Nanobody variants against nitrogen regulatory protein P-II

The target, nitrogen regulatory protein P-II: MKLVIAIVQREDSNNLQRAFVKNDFRATKLATSGGFLSQGNTTFLIGCEDKKVDDVLKIIKQESRAREEIATPHMVSTGYEITQPLKITVGGATCFVVPVDEFKRF

The starting nanobody, numbered sequentially along its chain: EVKLVESGGGLVQPGGSLRLSCAASGFTFSSYNMGWYRQTPGKQRDLVADILSSGIIIYGDSVKGRFTISRDNTKNTVYLQMNSLKPEDTAVYYCAAEKLSGRYEEYWGQGTQVTVSS

The predicted pose of the binder on its target:
Amino acid sequence: MKLVIAIVQREDSNNLQRAFVKNDFRATKLATSGGFLSQGNTTFLIGCEDKKVDDVLKIIKQESRAREEIATPHMVSTGYEITQPLKITVGGATCFVVPVDEFKRF
Amino acid sequence: EVKLVESGGGLVQPGGSLRLSCAASGFTFSSYNMGWYRQTPGKQRDLVADILSSGIIIYGDSVKGRFTISRDNTKNTVYLQMNSLKPEDTAVYYCAAEKLSGRYEEYWGQGTQVTVSS
């Protein structure tokens, strides 16, 4: 048994959660209560059989692919100077694959 | 030596169909994720469809409902049935093989041109 820890951008978390449910993977989204990782990342824990690790990693890769998006800067209440939107790159994921010695459920 | 050889590309009118094939050799086909990707000049390769070693299938949004991926592990071949073709489907189509767990492995074919035009 393996535990996959996936750190993805928050923008991708809903699509990723849906993909795990669709493919019968048990994924837990970690709640964040502060610190560095709470500012745009979501962490998932996915337990799976060893033979299913490739499936989990592929789903994460496809749902978190790097892409460009048009970002609208914050505007002040009196007006703003922006004449065109910014292009930013979003997506990407960091994954850890950890062996699980024992899994217990009481 | 890993080889991926695409075939079945060509010119077709809008609304038509094509079937792409990718013959694979040089690795244990049944244990690899297979896929089709496409590229137009000046753009990155886009996902068309993946079929995982487990049988899980992932489609790109623009082809869902029109394209069907399948694999035959006895013939070491992956297929892409393309129906209801549109001009925006015009691209070079690449076969890919991938294994993500353990040592990362990624292989690509040479590509086959698909052109959808009147």

All structures and binding changes here are computed, not measured, and reflect how a predictive model rates each variant's interface.

1. What does I58->P do in the binder's CDR2, where isoleucine rests against target I59 and Q62? The swap is predicted to impair binding severely. The variant cannot be placed reliably on the target, perhaps because proline both shortens the side chain's reach and constrains the backbone. The starting design remains the current lead.

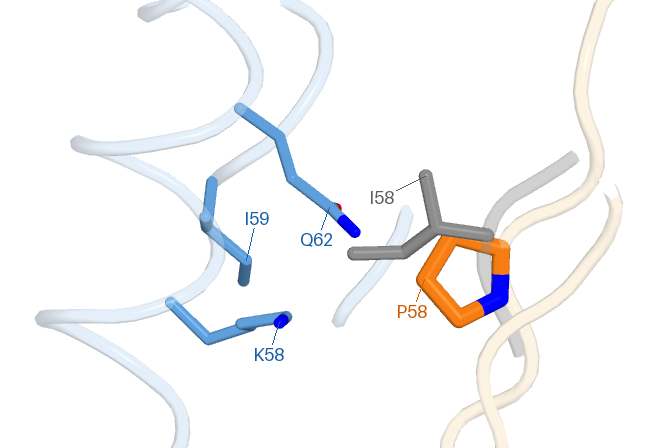
Binder I58->P beside target K58, I59 and Q62, with the old side chain gray, the new one orange and target residues blue. In every panel, a dashed line is a polar contact in that particular model; the text goes by what most predictions agree on, which may be fewer bonds.

2. How does I56->L fare, at a CDR2 position that touches target N23, F25 and D55? It is predicted to improve binding and becomes the current lead. Leucine keeps target D55 and trades N23 and F25 for I59, while binder D50 loses its hydrogen bond to target Q62. Moving the branch point outward may let this nonpolar side chain fit better against the target helix.

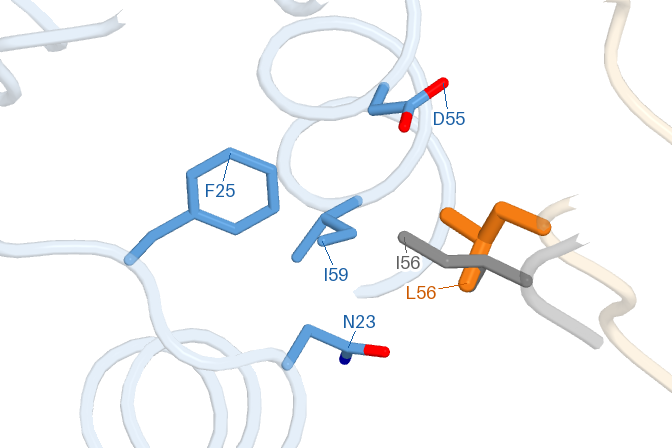
Binder I56->L among target N23, F25, D55 and I59.

3. In CDR1, N33 hydrogen bonds to target D54, so what follows from N33->Y? The predicted effect is strongly negative, and asparagine stays. No dependable bound structure emerges. A plausible reason is that the aromatic ring is too large for a spot that suits a short polar side chain.

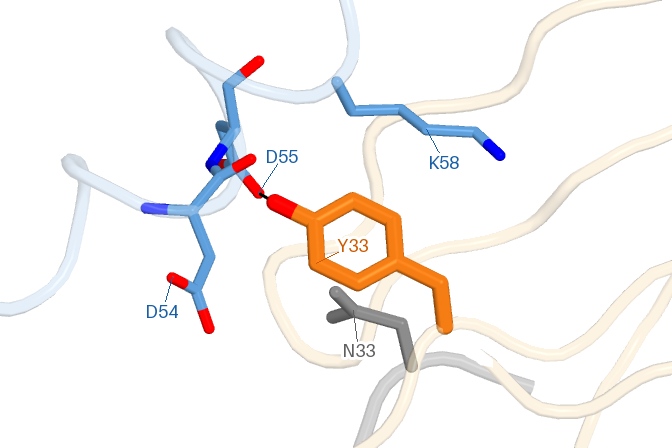
Binder N33->Y near target D54, D55 and K58.

4. What happens when E98->D shortens the CDR3 acid that forms salt bridges with target K58 and K61? This swap is predicted to stabilize the complex, and it joins L56 in the current lead. Aspartate keeps only the K58 bridge, and binder Y37 loses its hydrogen bond to that lysine. However, binder D46 gains a salt bridge with target R65, binder D50 regains target Q62, and binder L56 reaches target N23. The shorter acid may let the surrounding surfaces settle together.

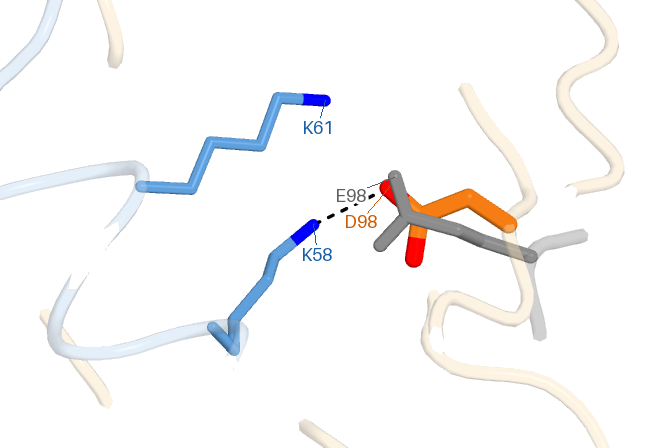
Binder E98->D with target K58 and K61.

5. What comes of combining N33->R, D50->W and L100->I? Binder N33 hydrogen bonds to target D54, and binder D50 pairs with target K58 and bonds to Q62. In CDR3, L100 lies against target L57 and K58 while its backbone bonds to D54. The combination is predicted to be highly deleterious and is dropped. It yields no trustworthy arrangement of the two chains. Added bulk and a lost charge could both matter, but no swap can be singled out.

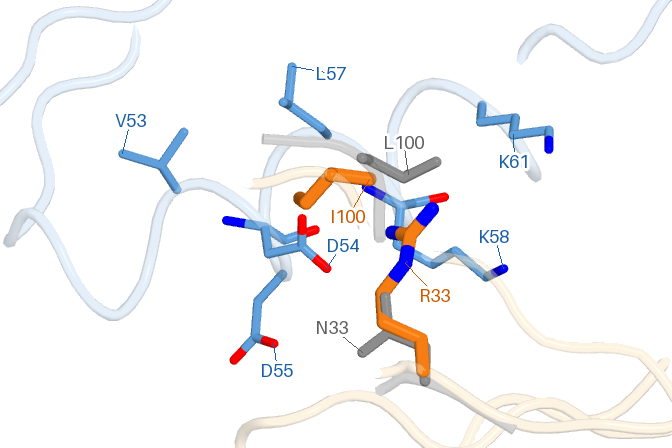
Binder L100->I and N33->R laid onto the earlier design's pose, near target D54, L57, K58 and K61.

6. How do T28->I, D98->E and Y104->D act together? Binder T28 in CDR1 has no lasting contact, D98 pairs with target K58, and Y104 in CDR3 hydrogen bonds to target K61. The variant is predicted to impair binding, so the current lead stands. Binder E98 bridges both lysines, while I28 and D104 hold on to nothing on the target. Binder Y37 switches from target Q62 to K58, and binder D46 and D50 lose their bonds to target R65 and Q62. This largely reverses the changes in variant 4, which suggests that the longer acid contributes.

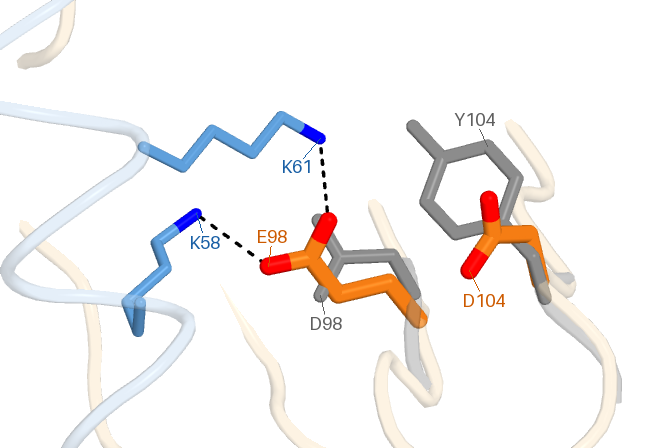
Binder D98->E and Y104->D beside target K58 and K61.

7. What does S101->N change in CDR3, where serine hydrogen bonds to target D54 through both backbone and side chain? The swap is predicted to be neutral, and serine is retained. Asparagine keeps the backbone bond and leans on target V53 and D54 but lacks the side-chain bond. The gain and loss may roughly cancel.

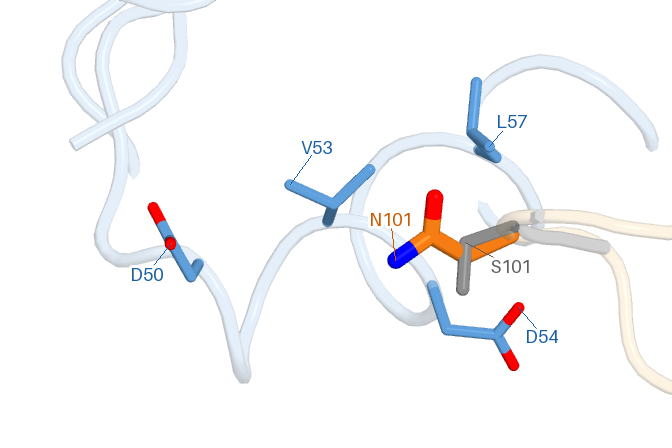
Binder S101->N near target D50, V53, D54 and L57.

8. What if CDR2 takes D50->A, L52->K and L56->H at once? Binder D50 engages target K58 and Q62, L52 covers target D55 and K58, and L56 touches target N23 and D55. These swaps are predicted to destabilize the complex greatly, and none is kept. With no reliable bound structure, the cause is uncertain, though removing an acid and adding a lysine near target K58 could turn attraction into repulsion.

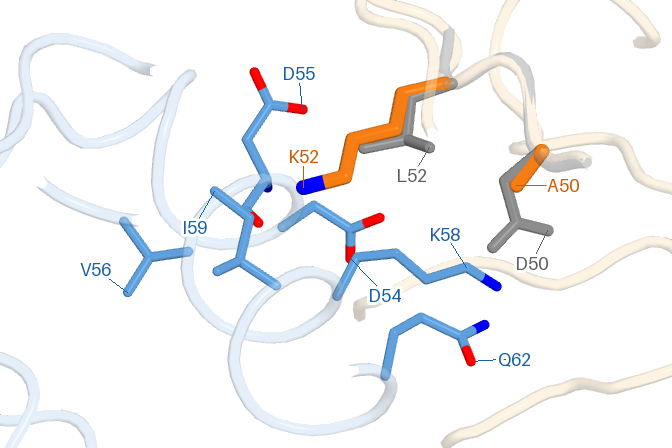
Binder L52->K and D50->A laid onto the earlier design's pose, near target D55, K58, I59 and Q62.

9. How does N33->H compare with the asparagine that bonds to target D54? Its predicted effect is negative, leaving the current lead unchanged. Histidine hydrogen bonds to the backbone of target D54 and presses against D54 and K58. Binder D98 also gains packing against that lysine, but binder D46 loses its salt bridge with target R65. Making room for the ring may shift the binder at the expense of a contact elsewhere.

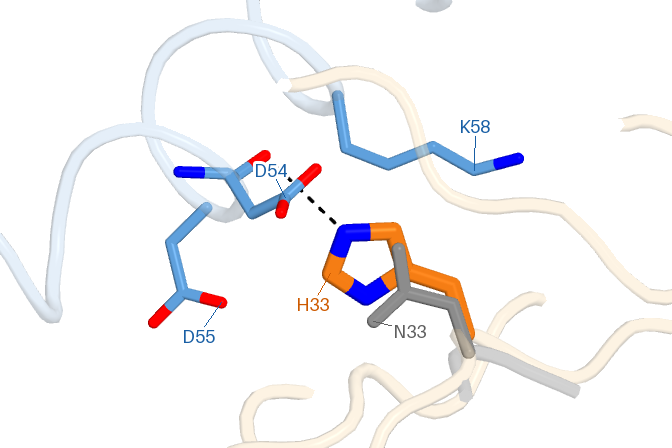
Binder N33->H with target D54, D55 and K58.

10. What is the effect of D50->Y, S54->R and D98->Q? Binder D50 and D98 both form salt bridges with target K58, the former also bonds to target Q62, and S54 in CDR2 hydrogen bonds to target D55. The set is predicted to impair binding sharply and is discarded. The model finds no convincing way to seat it. Losing both acids around target K58 is a likely contributor, although these swaps are not tested separately.

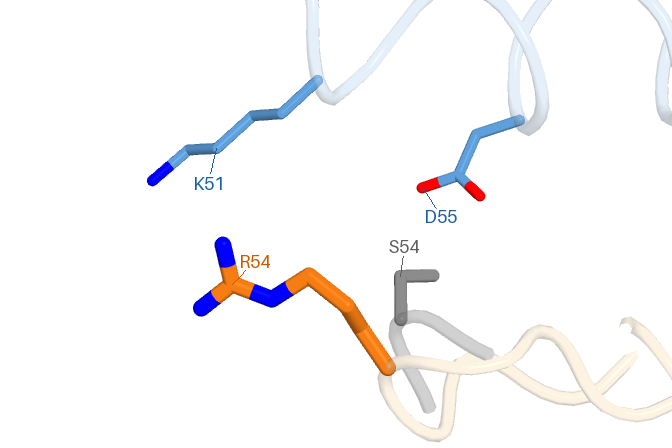
Binder S54->R laid onto the earlier design's pose, beside target K51 and D55.

11. What does L56->D do where leucine touches target N23 and D55? It is predicted to be strongly deleterious, so leucine stays. Aspartate finds a salt bridge with target K52 but sits close to the negative charge of target D55, and binder I58 loses contact with target I59. Repulsion and the loss of nonpolar surface probably outweigh the new ion pair.

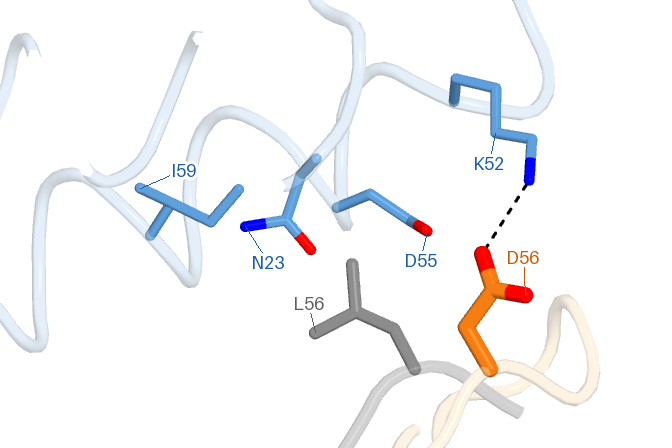
Binder L56->D among target N23, K52, D55 and I59.

12. How does the binder respond to L56->I, S101->R and Y104->G? Its L56 touches target N23 and D55, S101 bonds to target D54, and Y104 bonds to target K61. The predicted effect is positive, and all three swaps enter the current lead. Binder I56 adds contact with target F25, while G104 has no stable partner. Binder R101 keeps the backbone bond to target D54, lies along V53 and D54, and reaches target D50, forming a salt bridge and a hydrogen bond to its backbone. These contacts may outweigh the nearby positive charge of target K2, but the credit belongs to the combination.

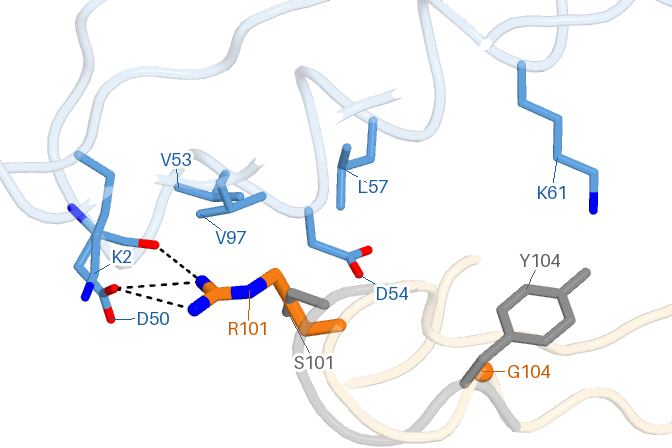
Binder S101->R and Y104->G near target K2, D50, V53, D54 and K61.

13. What results from N33->E, I56->F and D98->E? Binder N33 bonds to target D54, I56 meets target N23, F25 and D55, and D98 pairs with target K58. The variant is predicted to destabilize the complex markedly and is set aside. Binder E33 pairs with target K58 but sits near the like-charged D54. Binder F56 trades target F25 for I59, and E98 bridges target K58 and K61. Repulsion, ring bulk and the longer acid may each carry a cost that extra salt bridges do not repay.

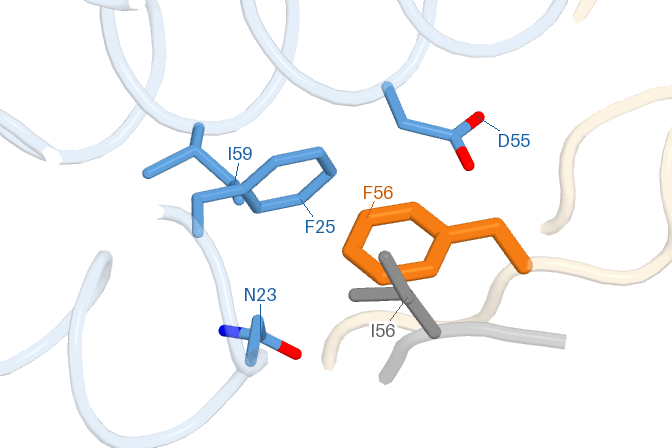
Binder I56->F with target N23, F25, D55 and I59.

14. What does I58->F bring to a position that now touches target K58, I59 and Q62? The swap is predicted to impair binding and is not adopted. Phenylalanine keeps target I59 and Q62 but loses K58, and binder I56 comes away from target F25. The larger ring may disturb the fit of its CDR2 neighbor.

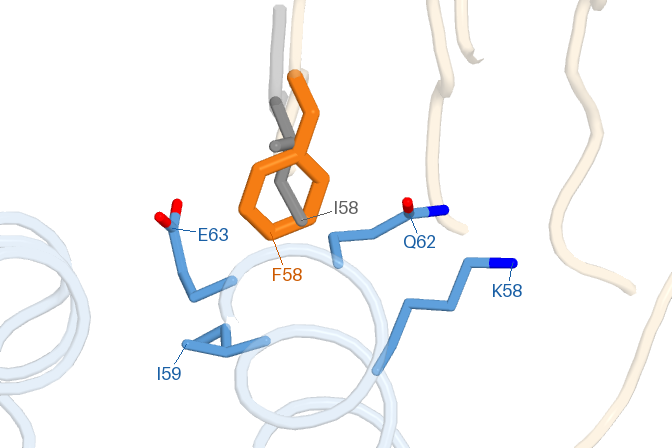
Binder I58->F beside target K58, I59, Q62 and E63.

15. And what about I58->L, replacing the same isoleucine against target K58, I59 and Q62? Binding is predicted to stay about the same, and the current lead keeps isoleucine. Leucine also touches only target I59 and Q62, but binder I56 keeps its contacts. An aliphatic side chain of this size appears sufficient, even without touching target K58.

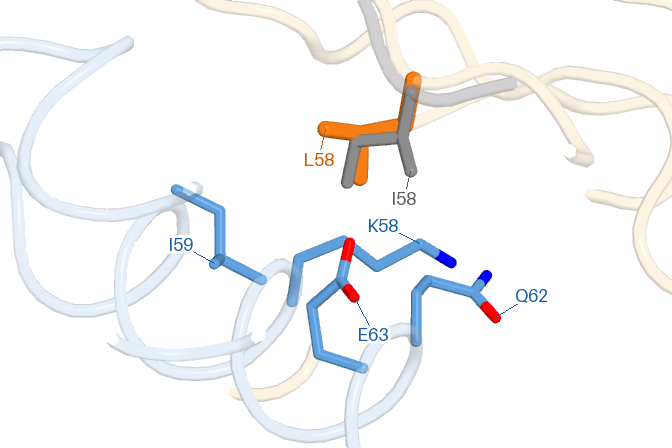
Binder I58->L beside target K58, I59, Q62 and E63.

16. How does I56->H play out where isoleucine nestles among target N23, F25 and D55? The predicted effect is large and negative, so isoleucine remains. Histidine touches and hydrogen bonds to target N23 but gives up F25 and D55, and binder I58 loses target Q62. The polar bond seems a poor exchange for the broader packing of an aliphatic side chain.

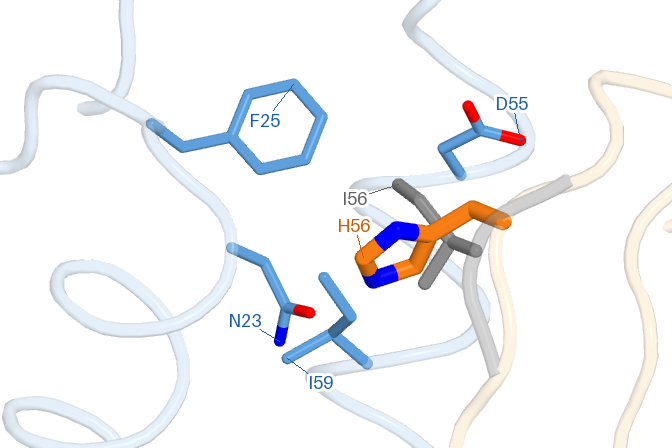
Binder I56->H among target N23, F25, D55 and I59.

17. What do L52->I, I56->P and L100->V do together? Binder L52 covers target D55 and K58, I56 meets target N23, F25 and D55, and L100 spans target L57, K58 and K61 with a backbone bond to D54. The variant is predicted to be severely deleterious and is not carried forward. Binder I52 adds target I59, but P56 retains only target N23 and V100 no longer reaches target K61. Binder E106 loses its salt bridge with that lysine, while binder N33 and R101 gain contact with target K58 and L57, respectively. Reduced reach and proline's rigidity may be responsible, though their effects cannot be separated.

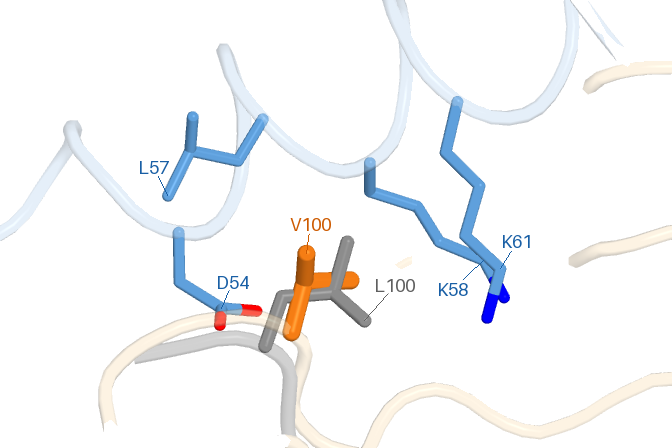
Binder L100->V near target D54, L57, K58 and K61.

The best design overall is variant 12, which is predicted to bind far better than the start, with moderate confidence in its modelled interface. It carries E98->D, S101->R and Y104->G, with position 56 back at isoleucine.

Its sequence: EVKLVESGGGLVQPGGSLRLSCAASGFTFSSYNMGWYRQTPGKQRDLVADILSSGIIIYGDSVKGRFTISRDNTKNTVYLQMNSLKPEDTAVYYCAADKLRGRGEEYWGQGTQVTVSS

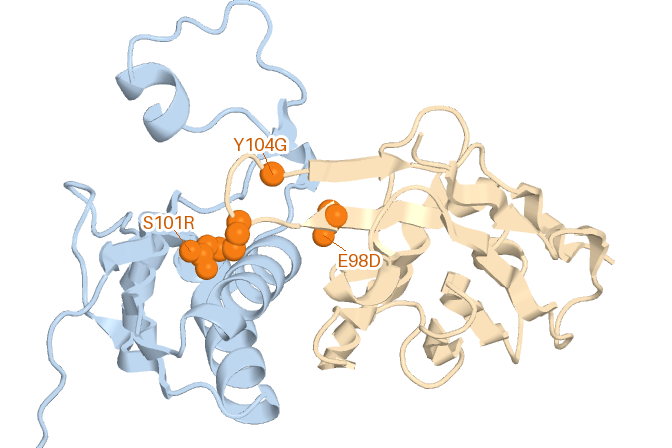
The whole final complex, with the target pale blue, the binder pale orange and the side chains that differ from the start as orange spheres.

The predictions favor a binder that combines short polar side chains with aliphatic packing along the target helix around D54, K58 and Q62. Target K58 is best met by aspartates at binder positions 50 and 98, and at 98 the shorter acid is preferred even though glutamate reaches another lysine. Target D54 takes hydrogen bonds from binder N33 and the backbone at 100 and 101. Arginine at 101 extends the interface to target D50, although its predicted benefit is seen only alongside other swaps. Around these, binder Y37 and D50 bond to target Q62, binder S54 bonds to target D55, and binder D46 and E106 pair with target R65 and K61.

For packing, the predictions favor isoleucine or leucine at binder positions 56 and 58. The leucines at 52 and 100 are worth retaining, though they are changed only in combinations. They disfavor rings at binder position 33, aspartate or histidine at 56, and proline or phenylalanine at 58, and every combination that removes binder D50 fares badly. A new salt bridge or hydrogen bond is not enough to improve predicted binding when it comes with an acid beside target D54 or D55, or at the cost of CDR2 packing.